How does a small antibody domain grip a surface crowded with charge? This site on a BrnT family toxin is rich in arginine and lysine, with a few acidic residues and an exposed leucine and tryptophan. A binder must displace water from these groups and offer suitable partners in return.

The target: MFEWDEEKNRSNIRKHGVGFQTAIRIFEGAVLSWVDERAAYGETRYHSIGQIEGIVFLAVIHTDRAGRTRIISARPANRRERKRYDEEIRKRTEP

The starting binder, a nanobody: QVQLVESGGGLVQSGDSLRLSCTASGRSIVYFGMGWYRQAPGKRRELVADILGSTVTNYADSVKGRFTISRDNTKDTVYLQMNSLKPEDTAVYYCNANEIETDDDYWGKGTQVTVSS

Every structure and outcome here comes from computation, and none has been measured. Residues are numbered sequentially along each chain, not by an antibody scheme. Substitutions are always in the binder, mostly in its recognition loops, CDR1 to CDR3. Each trial is compared with the parent, the best design so far.

## Trial 1: G33L/L52Q/N98K

Gly33 has no steady partner, Leu52 rests against target Trp34 and Arg84, and Asn98 lies against target Arg80. What does G33L/L52Q/N98K do?

Result: The predicted effect is strongly negative, with no reliable binding arrangement. Glutamine may suit the tryptophan poorly, and lysine may repel Arg80, though neither is tested alone.

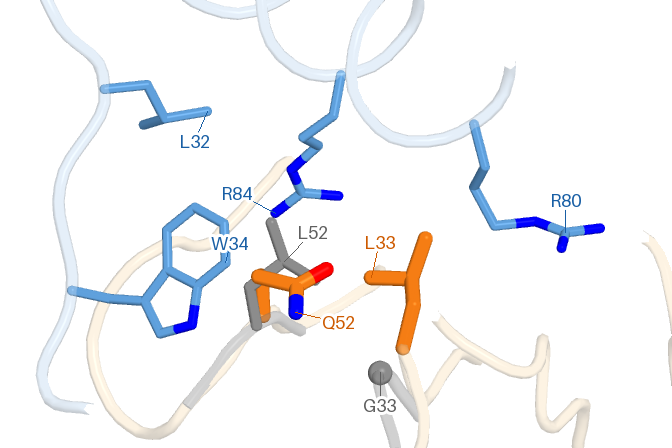
L52Q and G33L near target Leu32, Trp34, Arg80 and Arg84, with old side chains gray, new ones orange and target residues blue. Throughout, dashed lines are the polar contacts of just the one model drawn; the description keeps to bonds found in a majority of the models.

## Trial 2: V30I/D50Q/E101D

Val30 contacts target Glu37 and Arg38, while Asp50 and Glu101 form salt bridges with target Arg84 and Arg38, respectively. How does V30I/D50Q/E101D fare?

Result: It is heavily disfavored by the calculation, which cannot place it with confidence. Neutralizing one acid and shortening the other could weaken both bridges.

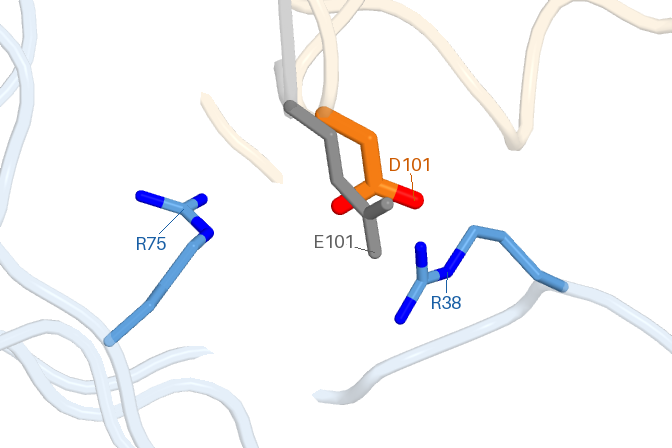
E101D laid onto the parent's pose, with target Arg38 and Arg75.

## Trial 3: Y31E/L52W/N98E/E101W

Tyr31 and Glu101 both engage target Arg38, Leu52 meets target Trp34, and Asn98 meets target Arg80. What follows when Y31E/L52W/N98E/E101W brings in acids and large rings?

Result: Predicted affinity falls sharply, and the complex is uncertain. Acids could complement the arginines, but the tryptophans may crowd the interface, and one replaces a salt-bridging residue.

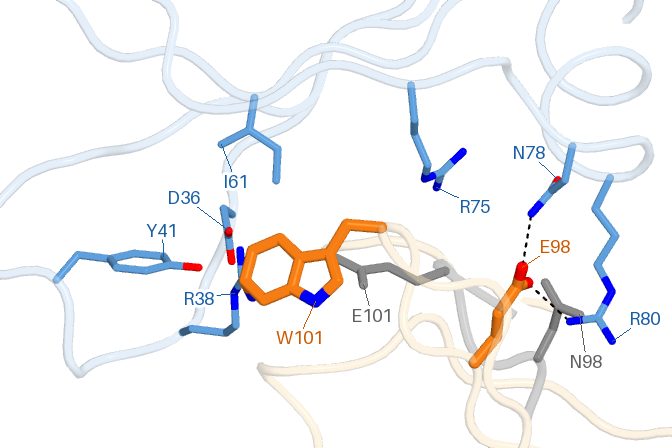
E101W and N98E, with target residues including Arg38, Arg75 and Arg80.

## Trial 4: Y31M/G53S/T57Q/D105L

Tyr31 leans on target Arg38, and Gly53 grazes target Trp34, Val35 and Glu37. Thr57 makes a backbone hydrogen bond to target Lys91, and Asp105 pairs with target Arg80. Is Y31M/G53S/T57Q/D105L an improvement?

Result: Predicted affinity is far lower, and no dependable complex emerges. Leucine cannot form the salt bridge, and serine may need more room than glycine.

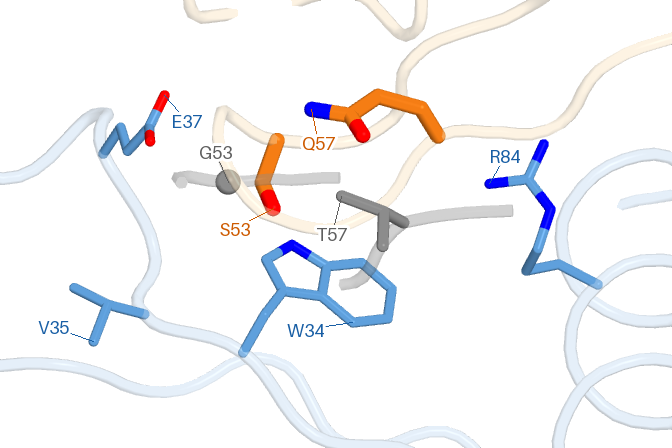
G53S and T57Q beside target Trp34, Val35, Glu37 and Arg84.

## Trial 5: L52I/S54N/I100P/D105E

Leu52 contacts target Trp34, Ser54 hydrogen-bonds to target Glu37, the Ile100 backbone bonds to target Asn78, and Asp105 pairs with target Arg80. How does the interface respond to L52I/S54N/I100P/D105E?

Result: The set is predicted to be highly deleterious, leaving the binder's position unclear. Proline is one suspect, since it restricts the backbone and has no amide hydrogen to donate.

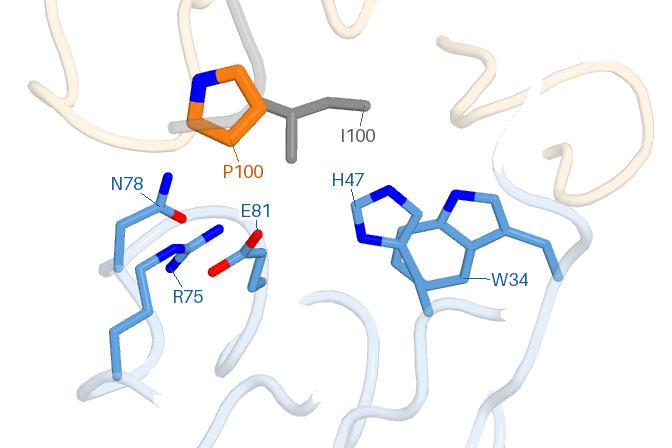
I100P near target Arg75, Asn78 and Glu81.

## Trial 6: N58Q/N98G

Asn58 hydrogen-bonds to target Glu87, and Asn98 lies against target Arg80. What happens when N58Q/N98G lengthens one side chain and removes the other?

Result: The predicted effect is positive, and this design becomes the parent. Gln58 keeps the Glu87 bond and also reaches Arg84, while Gly98 only brushes Arg80. Binder Thr102 gains a backbone bond to Asn78, and Leu52 takes over from Val56 against target Leu32. These gains may outweigh binder Asp50's new proximity to the like-charged Glu87.

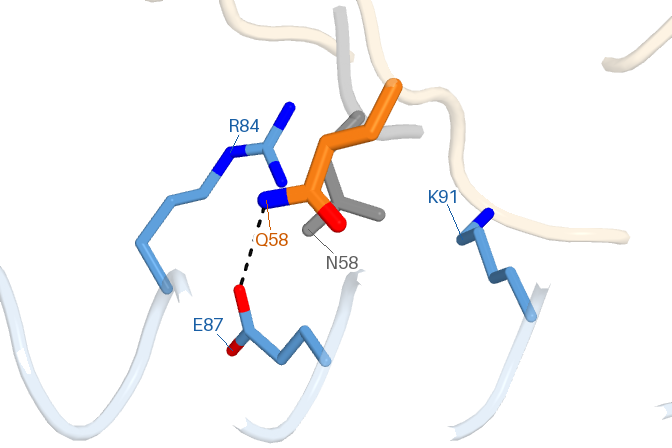
N58Q with target Arg84, Glu87 and Lys91.

## Trial 7: L52M/G98D/D105E

Leu52 now contacts target Leu32, Trp34 and Arg84. Gly98 skims target Arg80, with which Asp105 forms a salt bridge. Does L52M/G98D/D105E suit these partners?

Result: Predicted affinity drops steeply, with no trustworthy placement. Flexible methionine may fit less snugly than leucine, and an acid near arginine may help only if well aimed.

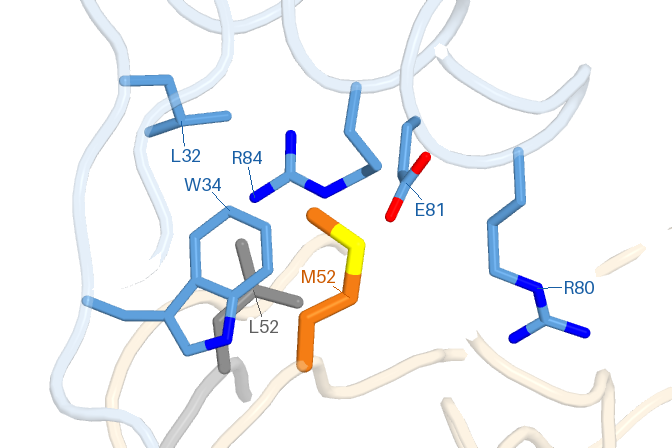
L52M among target Leu32, Trp34, Arg80, Glu81 and Arg84.

## Trial 8: V30L/F32L/Q58G/G98N

Val30 contacts target Glu37 and Arg38, Phe32 has no steady partner, Gln58 engages target Arg84 and Glu87, and Gly98 brushes target Arg80. Where does V30L/F32L/Q58G/G98N lead?

Result: It is favored by the calculation and becomes the parent, in a shifted pose. Leu30 keeps the same partners, binder Leu32 still has none, and Gly58 only grazes Arg84. The restored Asn98 hydrogen-bonds to Arg80, as does the Gly33 backbone, and Asp50 gains a salt bridge to it while moving clear of Glu87. Better enclosure of Arg80 plausibly outweighs the losses, which include binder Glu101's bridge to Arg38.

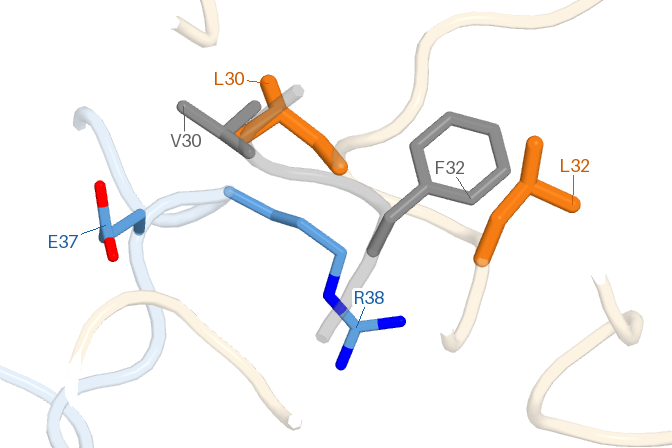
V30L and F32L, with target Glu37 and Arg38.

## Trial 9: G33E/L52F/T57E/D103W

The Gly33 backbone bonds to target Arg80, Leu52 nestles among target Trp34, Arg80, Glu81 and Arg84, and Thr57 skims that last arginine. Asp103 contacts target Asn78 and pairs with target Arg79. What comes of G33E/L52F/T57E/D103W?

Result: The predicted effect is strongly negative, and the docking is unreliable. Tryptophan forfeits the Arg79 salt bridge, and bulk at 33 or 52 may obstruct Arg80.

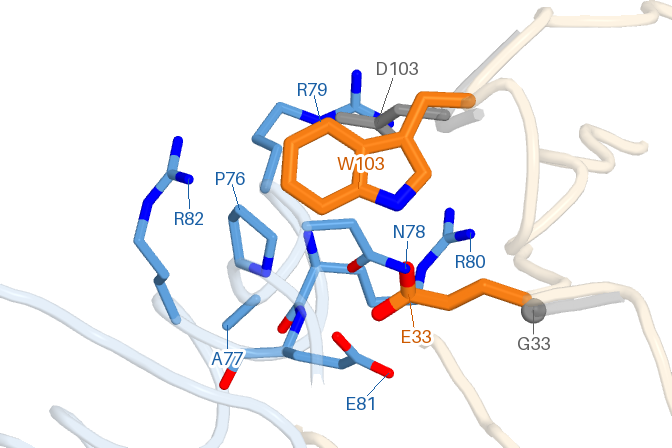
D103W and G33E laid onto the parent's pose, with target residues Pro76 through Arg82.

## Trial 10: I100K/D103L

Ile100 bonds through its backbone to target Asn78, and Asp103 holds target Arg79 by both salt bridge and hydrogen bond. How does I100K/D103L alter binding?

Result: Predicted affinity is much lower, with no convincing complex. Adding a positive charge and removing a negative one probably both work against this basic surface.

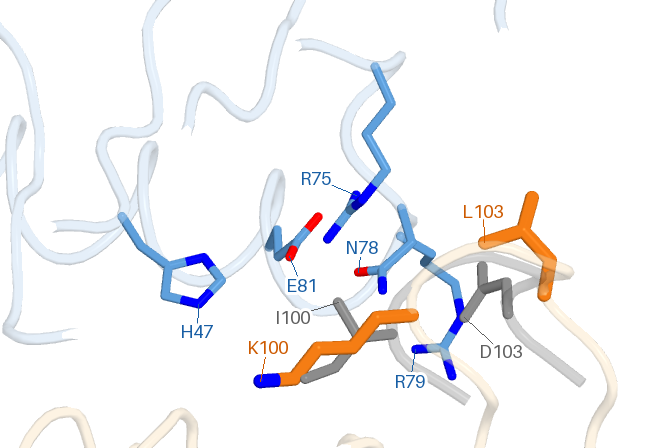
I100K and D103L near target Arg75, Asn78, Arg79 and Glu81.

## Trial 11: G33P/S54N/G58S/I100L

Gly33 and Ile100 make backbone bonds to target Arg80 and Asn78, respectively. Ser54 bonds to target Glu37, and Gly58 grazes target Arg84. Is G33P/S54N/G58S/I100L favored?

Result: The calculation strongly disfavors it and finds no secure pose. Proline could distort the backbone beside Arg80, and asparagine may not reproduce serine's bonding geometry.

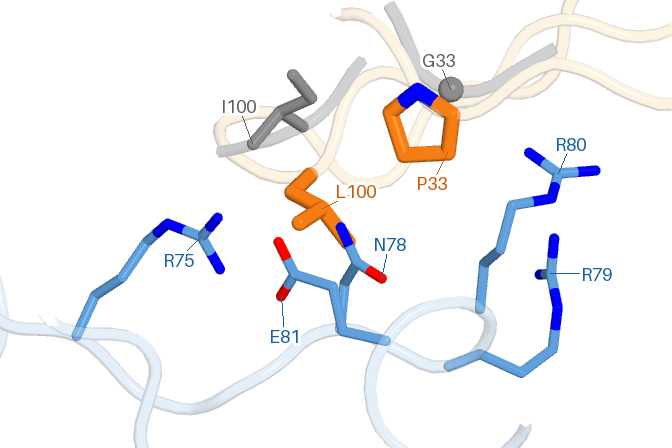
I100L and G33P laid onto the parent's pose, with target Arg75, Asn78 and Arg80.

## Trial 12: G33D/N96Y/D103L/D105W

Gly33 and Asn96 hydrogen-bond to target Arg80, while Asp103 and Asp105 both pair with target Arg79. What is the effect of G33D/N96Y/D103L/D105W?

Result: It is predicted to be severely deleterious, and the bound arrangement is doubtful. Arg79 loses both acidic partners, for which an aspartate at 33 seems poor compensation.

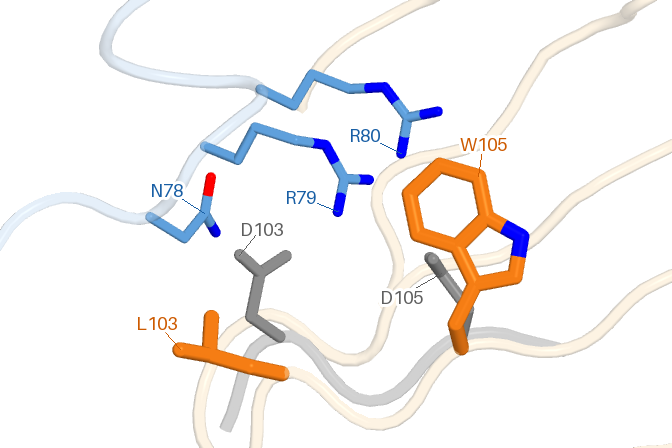
D103L and D105W laid onto the parent's pose, with target Asn78, Arg79 and Arg80.

## Trial 13: Y31H/I51Q/G58D/D103S

Tyr31 rests on target Arg38, Ile51 and Gly58 lightly touch target Arg80 and Arg84, and Asp103 pairs with target Arg79. Which way does Y31H/I51Q/G58D/D103S move the prediction?

Result: Predicted affinity falls a long way, with no clear binding mode. Serine is polar but uncharged, so the missing Arg79 salt bridge is again a possible cause.

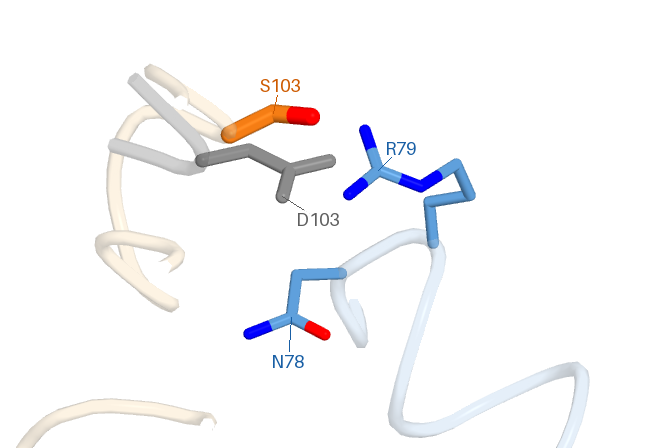
D103S laid onto the parent's pose, with target Asn78 and Arg79.

## Trial 14: Y31G/M34L/S54R

Tyr31 contacts target Arg38, Met34 skims target Arg80, and Ser54 bonds to target Glu37 through backbone and side chain. What does Y31G/M34L/S54R achieve?

Result: The predicted effect is strongly negative, although Arg54 forms a salt bridge with Glu37. Gly31 hardly reaches Arg38, and Leu34 has no steady contact. Arg80 gains a bond from binder Tyr37 but loses Gly33 and Asp50, and binder Lys64 nears target Lys91. The new bridge apparently cannot repay these costs.

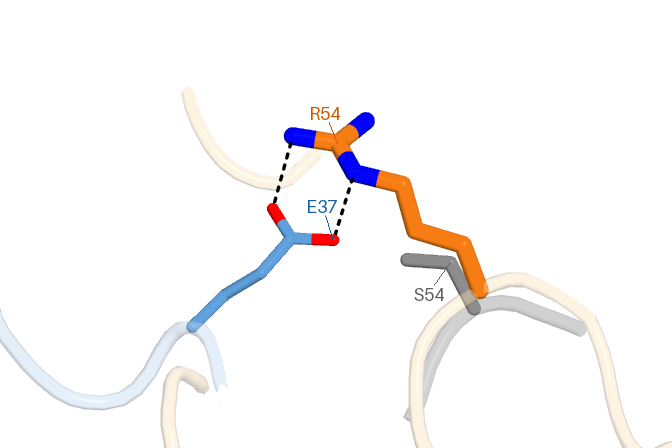
S54R beside target Glu37.

## Trial 15: Y31D/I100L/D105E

Tyr31 lies against target Arg38, the Ile100 backbone bonds to target Asn78, and Asp105 pairs with target Arg79. How does Y31D/I100L/D105E compare?

Result: Predicted affinity rises, making this the parent. Asp31 forms a salt bridge with Arg38, and the Leu100 backbone bonds to both Arg75 and Asn78. Binder Glu101 gains a hydrogen bond to target His16, and Asp103 a backbone bond to Arg79. These gains seem to outweigh Glu105's fading contact with Arg79 and Gly33's lost bond. I100L and D105E also appear in disfavored sets, so a group's outcome is no verdict on each member.

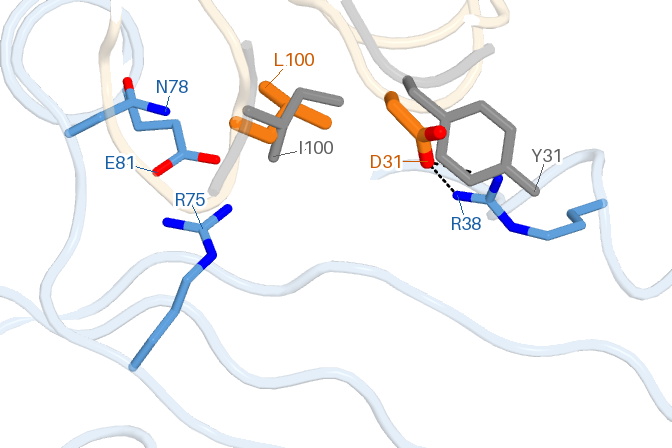
I100L and Y31D with target Arg38, Arg75, Asn78 and Glu81.

## Trial 16: G53Y/N98E

Gly53 grazes target Trp34 and Glu37, and Asn98 hydrogen-bonds to target Arg80. What happens with the larger side chains of G53Y/N98E?

Result: The pair is heavily disfavored by the calculation, with no credible complex. Tyrosine may not fit in glycine's space, and glutamate may disturb the partners already surrounding Arg80.

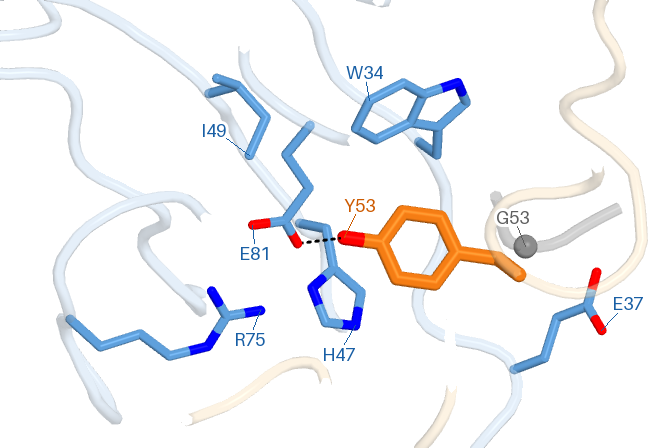
G53Y near target Trp34, Glu37, His47 and Arg75.

## Trial 17: S54A/G58V/L100F/D103Y

Ser54 bonds to target Glu37, Gly58 brushes target Arg84, the Leu100 backbone bonds to target Arg75 and Asn78, and Asp103 pairs with target Arg79. What does the more hydrophobic S54A/G58V/L100F/D103Y do?

Result: Predicted affinity is far lower, and the placement is uncertain. Removing serine's hydroxyl and aspartate's charge probably leaves Glu37 and Arg79 poorly satisfied.

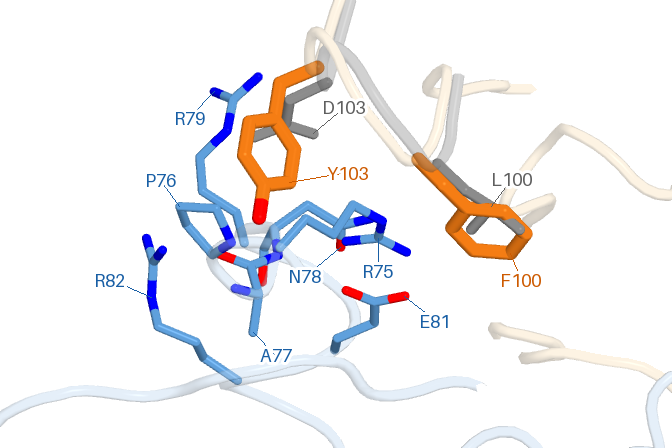
D103Y and L100F laid onto the parent's pose, with target Arg75, Asn78 and Arg79.

## What the target wants

The best design comes from trial 15 and carries V30L/Y31D/F32L/N58G/I100L/D105E. Its predicted binding is far better than the start's, and its interface is modelled with confidence.

Its sequence: QVQLVESGGGLVQSGDSLRLSCTASGRSILDLGMGWYRQAPGKRRELVADILGSTVTGYADSVKGRFTISRDNTKDTVYLQMNSLKPEDTAVYYCNANELETDDEYWGKGTQVTVSS

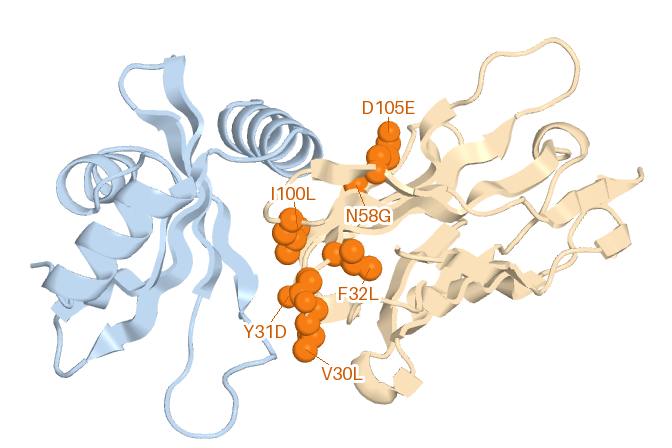
The final complex, with the target pale blue, the binder pale orange and side chains that differ from the start as orange spheres.

The predictions favor well-placed acids facing the target's basic residues: binder Asp31 against Arg38, Asp50 against Arg80 and Arg84, Glu101 against Lys15 and His16, and Asp103 against Arg79. Neutral polar groups complete the network, with binder Asn96 and Asn98 bonding to Arg80, and Ser54 and Asn73 to Glu37.

Aliphatic side chains of moderate size supply the fit. Binder Leu52 and Val56 cover target Trp34 and Arg84, Leu30 lies along Glu37 and Arg38, and Leu47 meets Lys83, while Leu100 presents its backbone to Arg75 and Asn78.

The predictions argue against added positive charge, new large aromatics, proline at 33 or 100, and acids added indiscriminately. Every set that replaces binder Gly33, Asp50, Leu52, Gly53, Ser54 or Asp103 fares much worse, although no substitution is tested alone, so each position's importance remains an inference.